Q: How does a binder fit a mostly helical surface where charged side chains lie among greasy and aromatic ones? That is the problem posed by this tyrosine-type recombinase/integrase from Enterobacterales, and the binder is a nanobody.

Target sequence: MSDSENTFEMIAREWYTMKSVRWSSGYASDIMEAFRNDIFPYVGKRPIAEIKPLELLNVMRKMEKRGALEKMRKVRKRCSAVFRYAIATGRAEINPRGRLNQLAYHAQSTTLSFP

Starting nanobody: EVQLVESGGGLVQPGGSLRLSCAASGRPSSSRMLAWYRQAPGKGRELVAGIYQKGKKMYADSVKGRFTISRDNAKNTLYLQMNSLRPEDTAVYYCAATLAPTPHSKGDDDIFSIYWGQGTLVTVSS

Folding the sequences together gives this model.
Amino acid sequence: MSDSENTFEMIAREWYTMKSVRWSSGYASDIMEAFRNDIFPYVGKRPIAEIKPLELLNVMRKMEKRGALEKMRKVRKRCSAVFRYAIATGRAEINPRGRLNQLAYHAQSTTLSFP
Amino acid sequence: EVQLVESGGGLVQPGGSLRLSCAASGRPSSSRMLAWYRQAPGKGRELVAGIYQKGKKMYADSVKGRFTISRDNAKNTLYLQMNSLRPEDTAVYYCAATLAPTPHSKGDDDIFSIYWGQGTLVTVSS
Repeated sequence: MSDSENTFEMIAREWYTMKSVRWSSGYASDIMEAFRNDIFPYVGKRPIAEIKPLELLNVMRKMEKRGALEKMRKVRKRCSAVFRYAIATGRAEINPRGRLNQLAYHAQSTTLSFP
Repeated sequence: EVQLVESGGGLVQPGGSLRLSCAASGRPSSSRMLAWYRQAPGKGRELVAGIYQKGKKMYADSVKGRFTISRDNAKNTLYLQMNSLRPEDTAVYYCAATLAPTPHSKGDDDIFSIYWGQGTLVTVSS
């Protein structure tokens, strides 16, 4: 049992480390700042496999109520990427953004990736 | 398709060293990164180190200063030099290749396709 490991924050930081190599320092900093401020306080310590879609919707609604709609859209996209990474590495099974995202991910990786 | 074969695992005492190798073969790859992951019993695979096409390297905090990733482009071989090994490093180590986003992702960084090797066991025990 790895309850204290594979938390959303641990997976997100691993994802960030891998992705940020190609980003400008300012863009990378903006992404991590958004995670720290808007996501990690609510779900960061939760095991990533246990986070339910409703929990993420509630976090996103808090951002929307503050008038940060564009930031909310970016954060939702990045959270989805973190979950897809967790699935690809065997640390989660279901994309919390819904079955459509999971199906789209699977179809893209199996049918169109290679010349 | 990409095929990855790891070797070099074994039993070693704490403080010891091992060098892992991963031979890559197959079609010309659009891989953006080659990496080492590890999986301890009862856990998912975690990233240990990665190296990008252009040579930039990345390491998990738990291995910085002890492990070094490298590649030999002429041999299509990825290496992981592991020094100052600890019992906590005990795991099956996997070589991995990540692919560029598909055309349907519109340059989206959100899509991962990962190819895995079979793994090589590293045991650090006194």

Where do they meet?

A: All structures and changes in binding here are predictions, not measurements. Numbering runs sequentially along each chain, with no antibody scheme. The binder's CDR1 and CDR2 loops lie along target T17, M18, V21 and R22, its framework meets target E14, Y85, T89 and R91, and CDR3 reaches target K19, R84 and A88. Each variant adds mutations to the template, the best binder so far.

Q: What does D110G/I111P do in CDR3?

A: It is predicted to be harmless, and the template stays. Binder position 110 gives up its salt bridge and backbone hydrogen bond to target R84, while the new proline packs against that arginine. The loss and gain may offset each other.

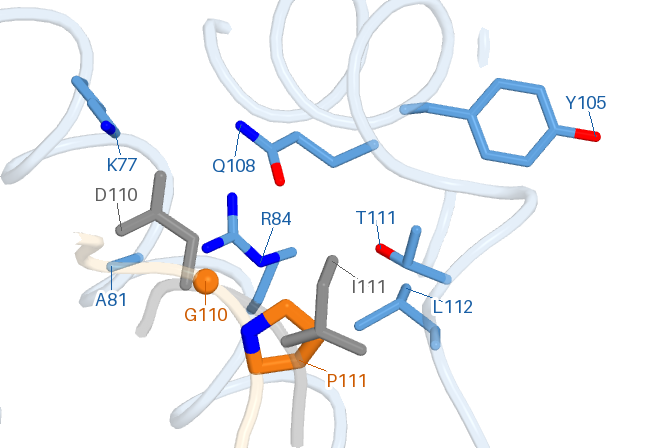
D110G/I111P near target A81 and R84, with old side chains gray, new ones orange and target residues blue. Here and below, any dashes link polar atoms that lie close in one sampled model; the discussion ignores those that don't recur across predictions.

Q: And M58I/G107D?

A: This pair is predicted to be helpful and becomes the template. In CDR2, isoleucine rests on target T17 and M18 just as methionine does, while CDR3 position 107 has no lasting contact either way. A stiffer, branched side chain may suit the helix surface, but the contacts do not explain the gain.

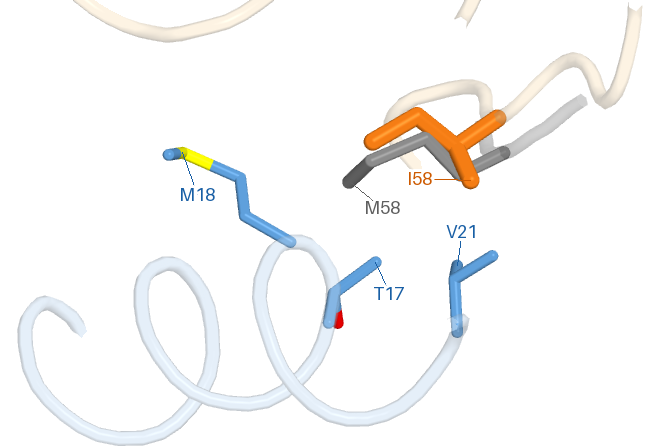
M58I beside target T17, M18 and V21.

Q: What about R32D/D109T?

A: The prediction is that it helps, so both mutations carry forward. In CDR1, binder R32 holds a positive charge near target R22, whereas aspartate forms a salt bridge with it. Binder position 109 trades a glancing contact with target K77 for equally light ones with R78 and A81, and binder F112 leaves target W15 and Y85. Turning repulsion into attraction is a plausible cause, though the mutations are not separated.

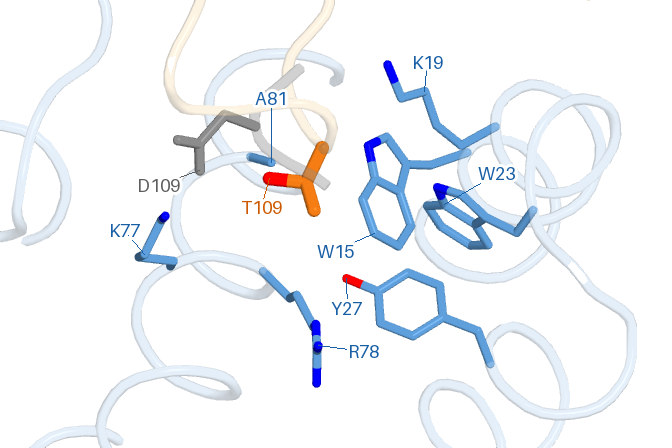
D109T with target K77, R78 and A81.

Q: How does D32I/D108R fare?

A: It is predicted to be very harmful, and is dropped. No reliable pose emerges, so its contacts are unknown. Isoleucine cannot keep the salt bridge to target R22, and the new CDR3 arginine might be repelled by target K19, which the original aspartate brushes.

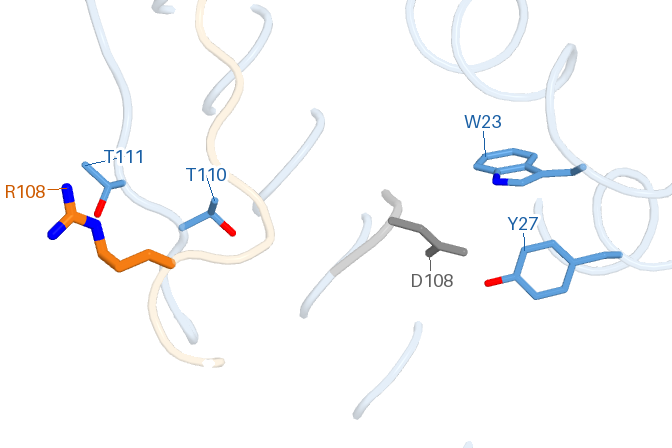
D108R laid onto the template's pose, near target W23 and Y27.

Q: What happens with D110G/S113K?

A: Predicted binding hardly moves, so the pair is harmless but not kept. Binder D110 by now only skims target K19, leaving little to lose, and neither new residue holds a contact. The binder's K106 gains a backbone hydrogen bond to target Y27 without evident benefit.

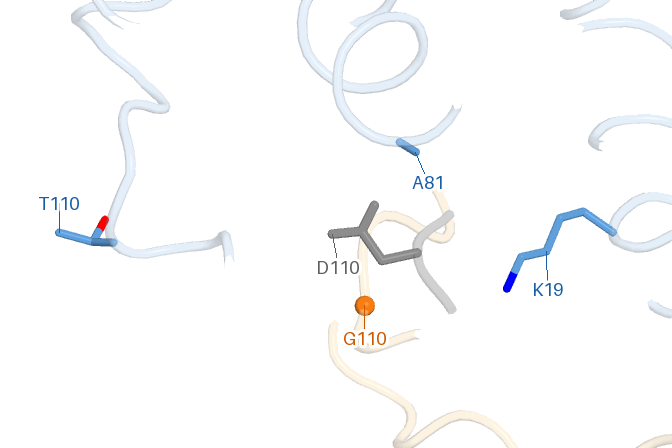
D110G near target K19, A81 and T110.

Q: And Y52T/D107L?

A: This is also predicted to be harmless, leaving the template unchanged. In CDR2, threonine keeps tyrosine's contact with target V21 but loses the packing on target M18 and the hydrogen bond to its backbone. The pose shifts, and other contacts may compensate: binder L107 lies against target W23 and makes a backbone hydrogen bond to K19, while binder F112 regains target Y85.

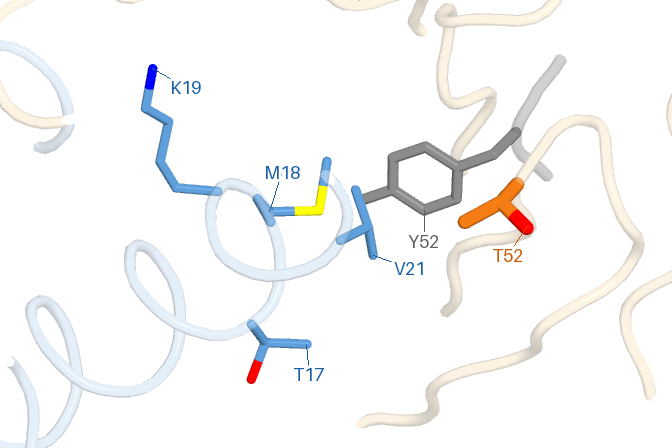
Y52T beside target M18 and V21.

Q: What comes of D32Q/D110L?

A: It is predicted to be harmful and is set aside. Neutral glutamine loses both the salt bridge and the packing with target R22, although binder L110 gains a backbone hydrogen bond to target K19. This suggests that polarity alone cannot replace the negative charge at binder position 32.

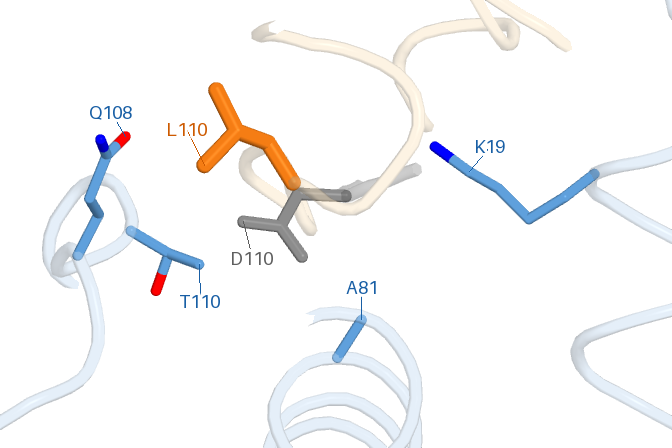
D110L near target K19 and A81.

Q: How about P101L/D110G?

A: The variant comes out as harmless in the prediction, and the template holds. In CDR3, leucine brushes target L112, where proline has no steady partner, and glycine stays as marginal to target K19 as aspartate is. Binder F112 again picks up target Y85, with no clear benefit.

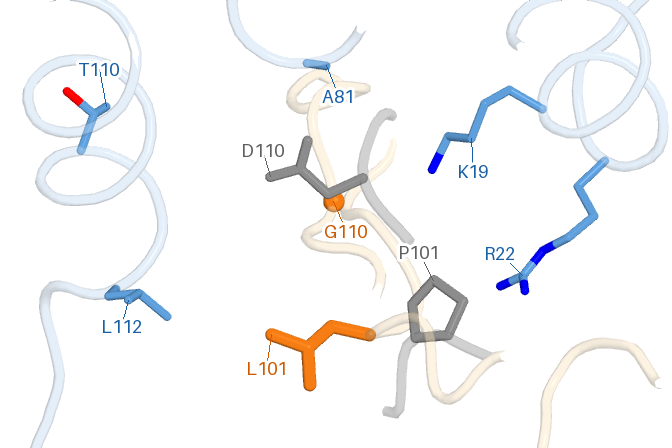
P101L/D110G with target K19, R22 and L112.

Q: What does D32I/I114L do?

A: A strongly harmful effect is predicted, so it is discarded. The template has binder D32 paired with target R22 and binder I114 against target Y85 and A88, but this variant cannot be placed with confidence. Both variants containing D32I fare badly, which casts suspicion on that mutation.

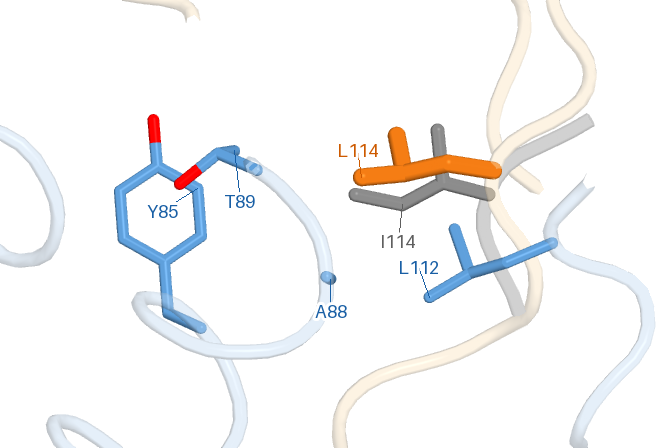
I114L near target Y85, A88 and T89.

Q: And Y52L/I58W?

A: It is predicted to be harmful and is not kept. Leucine still covers target M18 and V21 but lacks tyrosine's hydrogen bond, and tryptophan retains target T17 while losing M18. The pose shifts, bringing binder Q53 onto target R22 and breaking the salt bridge from binder D32. The bulky tryptophan may be displacing CDR2.

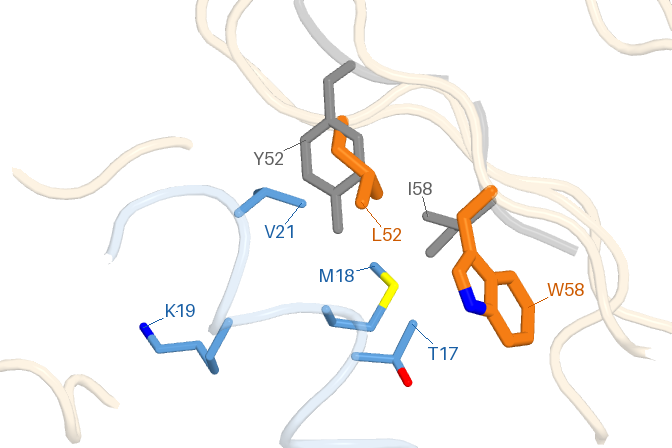
Y52L/I58W beside target T17, M18 and V21.

Q: What about K56W/I114V?

A: These too are predicted to be harmful, so the template stays. In CDR2, tryptophan adds target T17 to lysine's contact with V21, while the shorter valine in CDR3 keeps target A88 but loses Y85. In the shifted pose, framework hydrogen bonds to target E14, Y85 and R91 disappear, which may outweigh a new one to target N6.

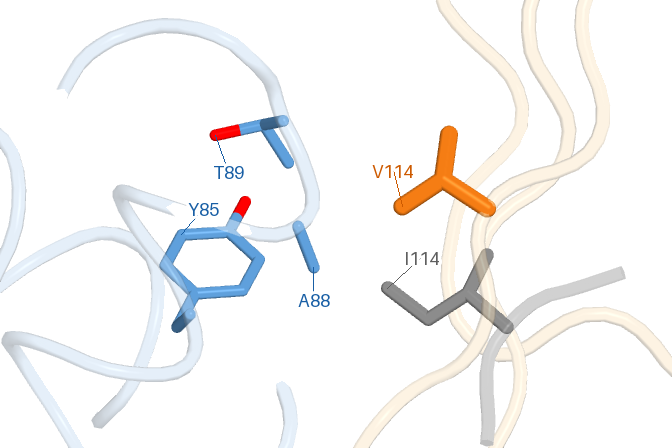
I114V near target Y85, A88 and T89.

Q: What comes of I111Y/I114L?

A: That combination is predicted to be harmless, though it is not adopted. Binder position 111 loses its packing on target M18, and leucine only grazes target A88 and T89, where isoleucine rests on Y85 and A88. The contacts do not explain why these losses cost so little. Since I114L is tolerated here, D32I looks the likelier source of trouble in D32I/I114L.

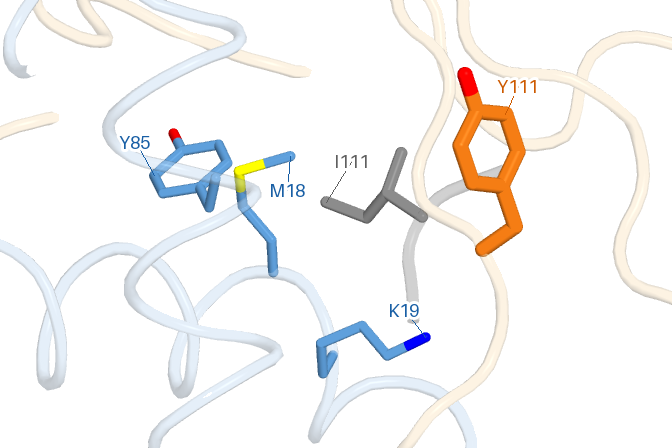
I111Y near target M18, K19 and Y85.

Q: And T109L/I111H?

A: This is predicted to be harmless and is not carried forward. Leucine settles against target W15 and W23 as the pose moves, but binder positions 111 and 47 lose their packing on target M18. One nonpolar patch seems to be traded for another.

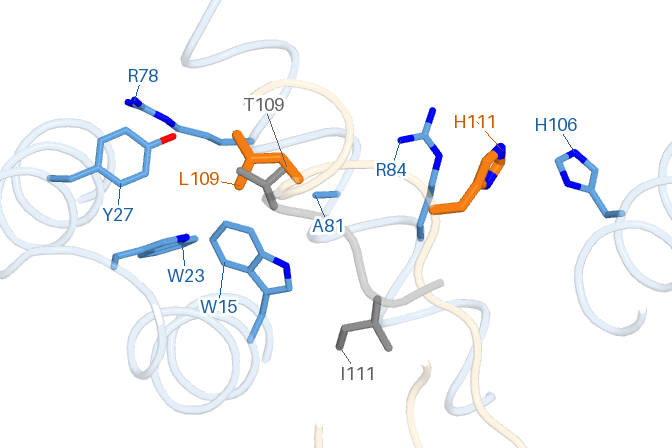
T109L/I111H with target W15, W23 and R84.

Q: How does D108A/F112L fare?

A: Predicted binding is about level, so it is harmless and the template stands. Binder position 108 exchanges glancing contacts for a backbone hydrogen bond to target K19. Neither side chain at binder position 112 has a steady partner.

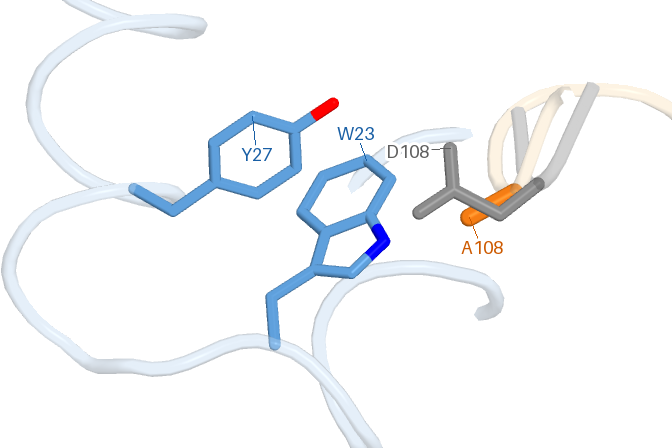
D108A near target W23 and Y27.

Q: What happens with Y52L/F112Y?

A: It is predicted to be helpful and becomes the template. Leucine gives up the hydrogen bond but spans target T17, M18 and V21, while the new tyrosine only skims target R84 and T111. The pose shifts, giving binder D32 a salt bridge to target K19 and packing on M18, though binder L47 loses contacts. Y52L is predicted to be harmful alongside I58W, so its partner mutation seems to matter.

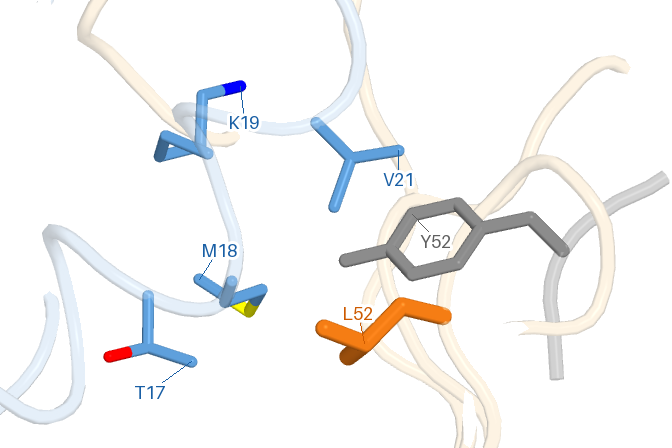
Y52L beside target T17, M18 and V21.

Q: And M33L/D110G?

A: This is predicted to be very harmful and is dropped. In CDR1, leucine still meets target M18, but the pose moves and binder Q53 leaves target R22. New polar contacts to target R84 and K19 do not rescue it. D110G is tolerated on earlier templates, which points toward M33L, although the contacts do not explain so large a loss.

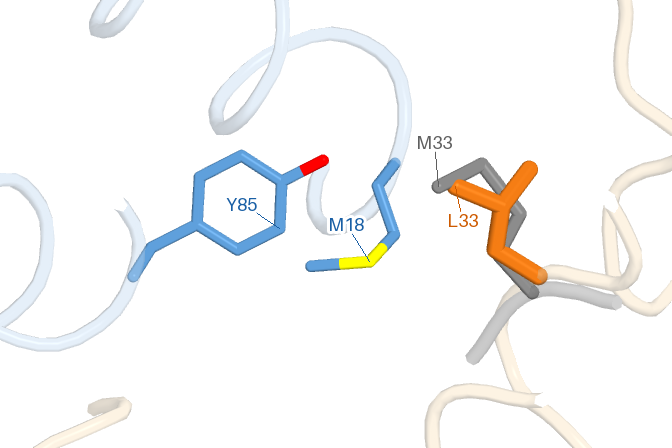
M33L near target M18 and Y85.

Q: What does L52V/P101W do?

A: A large harmful effect is predicted, and the template stays. Valine reaches target V21 but not T17 or M18, and tryptophan finds no steady partner. The salt bridge to target K19 and packing on target R22 and Y85 also go. Valine may be too short, but threonine is tolerated there in an earlier variant, so P101W may share the blame.

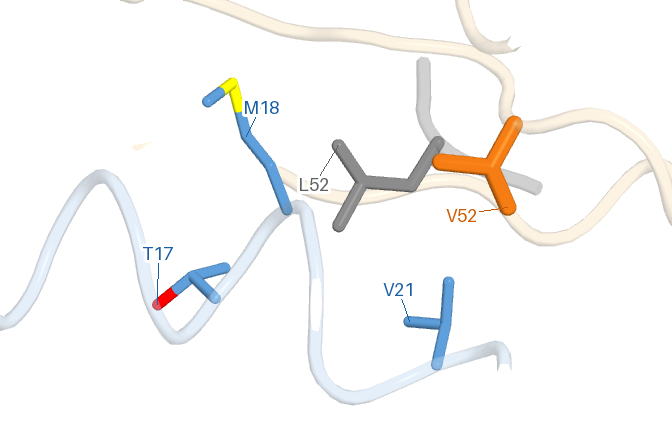
L52V beside target T17, M18 and V21.

Q: Which design is best overall?

A: The one carrying R32D/Y52L/M58I/G107D/D109T/F112Y is predicted to bind far better than the start, with moderate confidence in its interface.

Its sequence: EVQLVESGGGLVQPGGSLRLSCAASGRPSSSDMLAWYRQAPGKGRELVAGILQKGKKIYADSVKGRFTISRDNAKNTLYLQMNSLRPEDTAVYYCAATLAPTPHSKDDTDIYSIYWGQGTLVTVSS

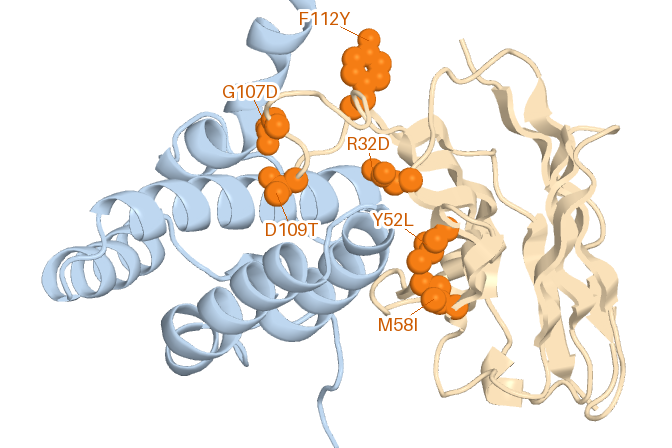
The final complex, with the target pale blue, the binder pale orange and side chains that differ from the start as orange spheres.

Q: What does this target want from a binder?

A: The predictions favor a negative charge at binder position 32, near target K19 and R22, and nonpolar cover for target T17, M18 and V21 from binder M33, L52 and I58. They also favor keeping binder Y37, I114 and W116 against target Y85, A88 and T89, along with the backbone hydrogen bonds from binder R45. Binder positions 107 to 113 appear comparatively forgiving. The predictions argue against positive or uncharged residues at binder position 32, and for caution with leucine at 33 and tryptophan at 56, 58 or 101, though each is judged only alongside another mutation.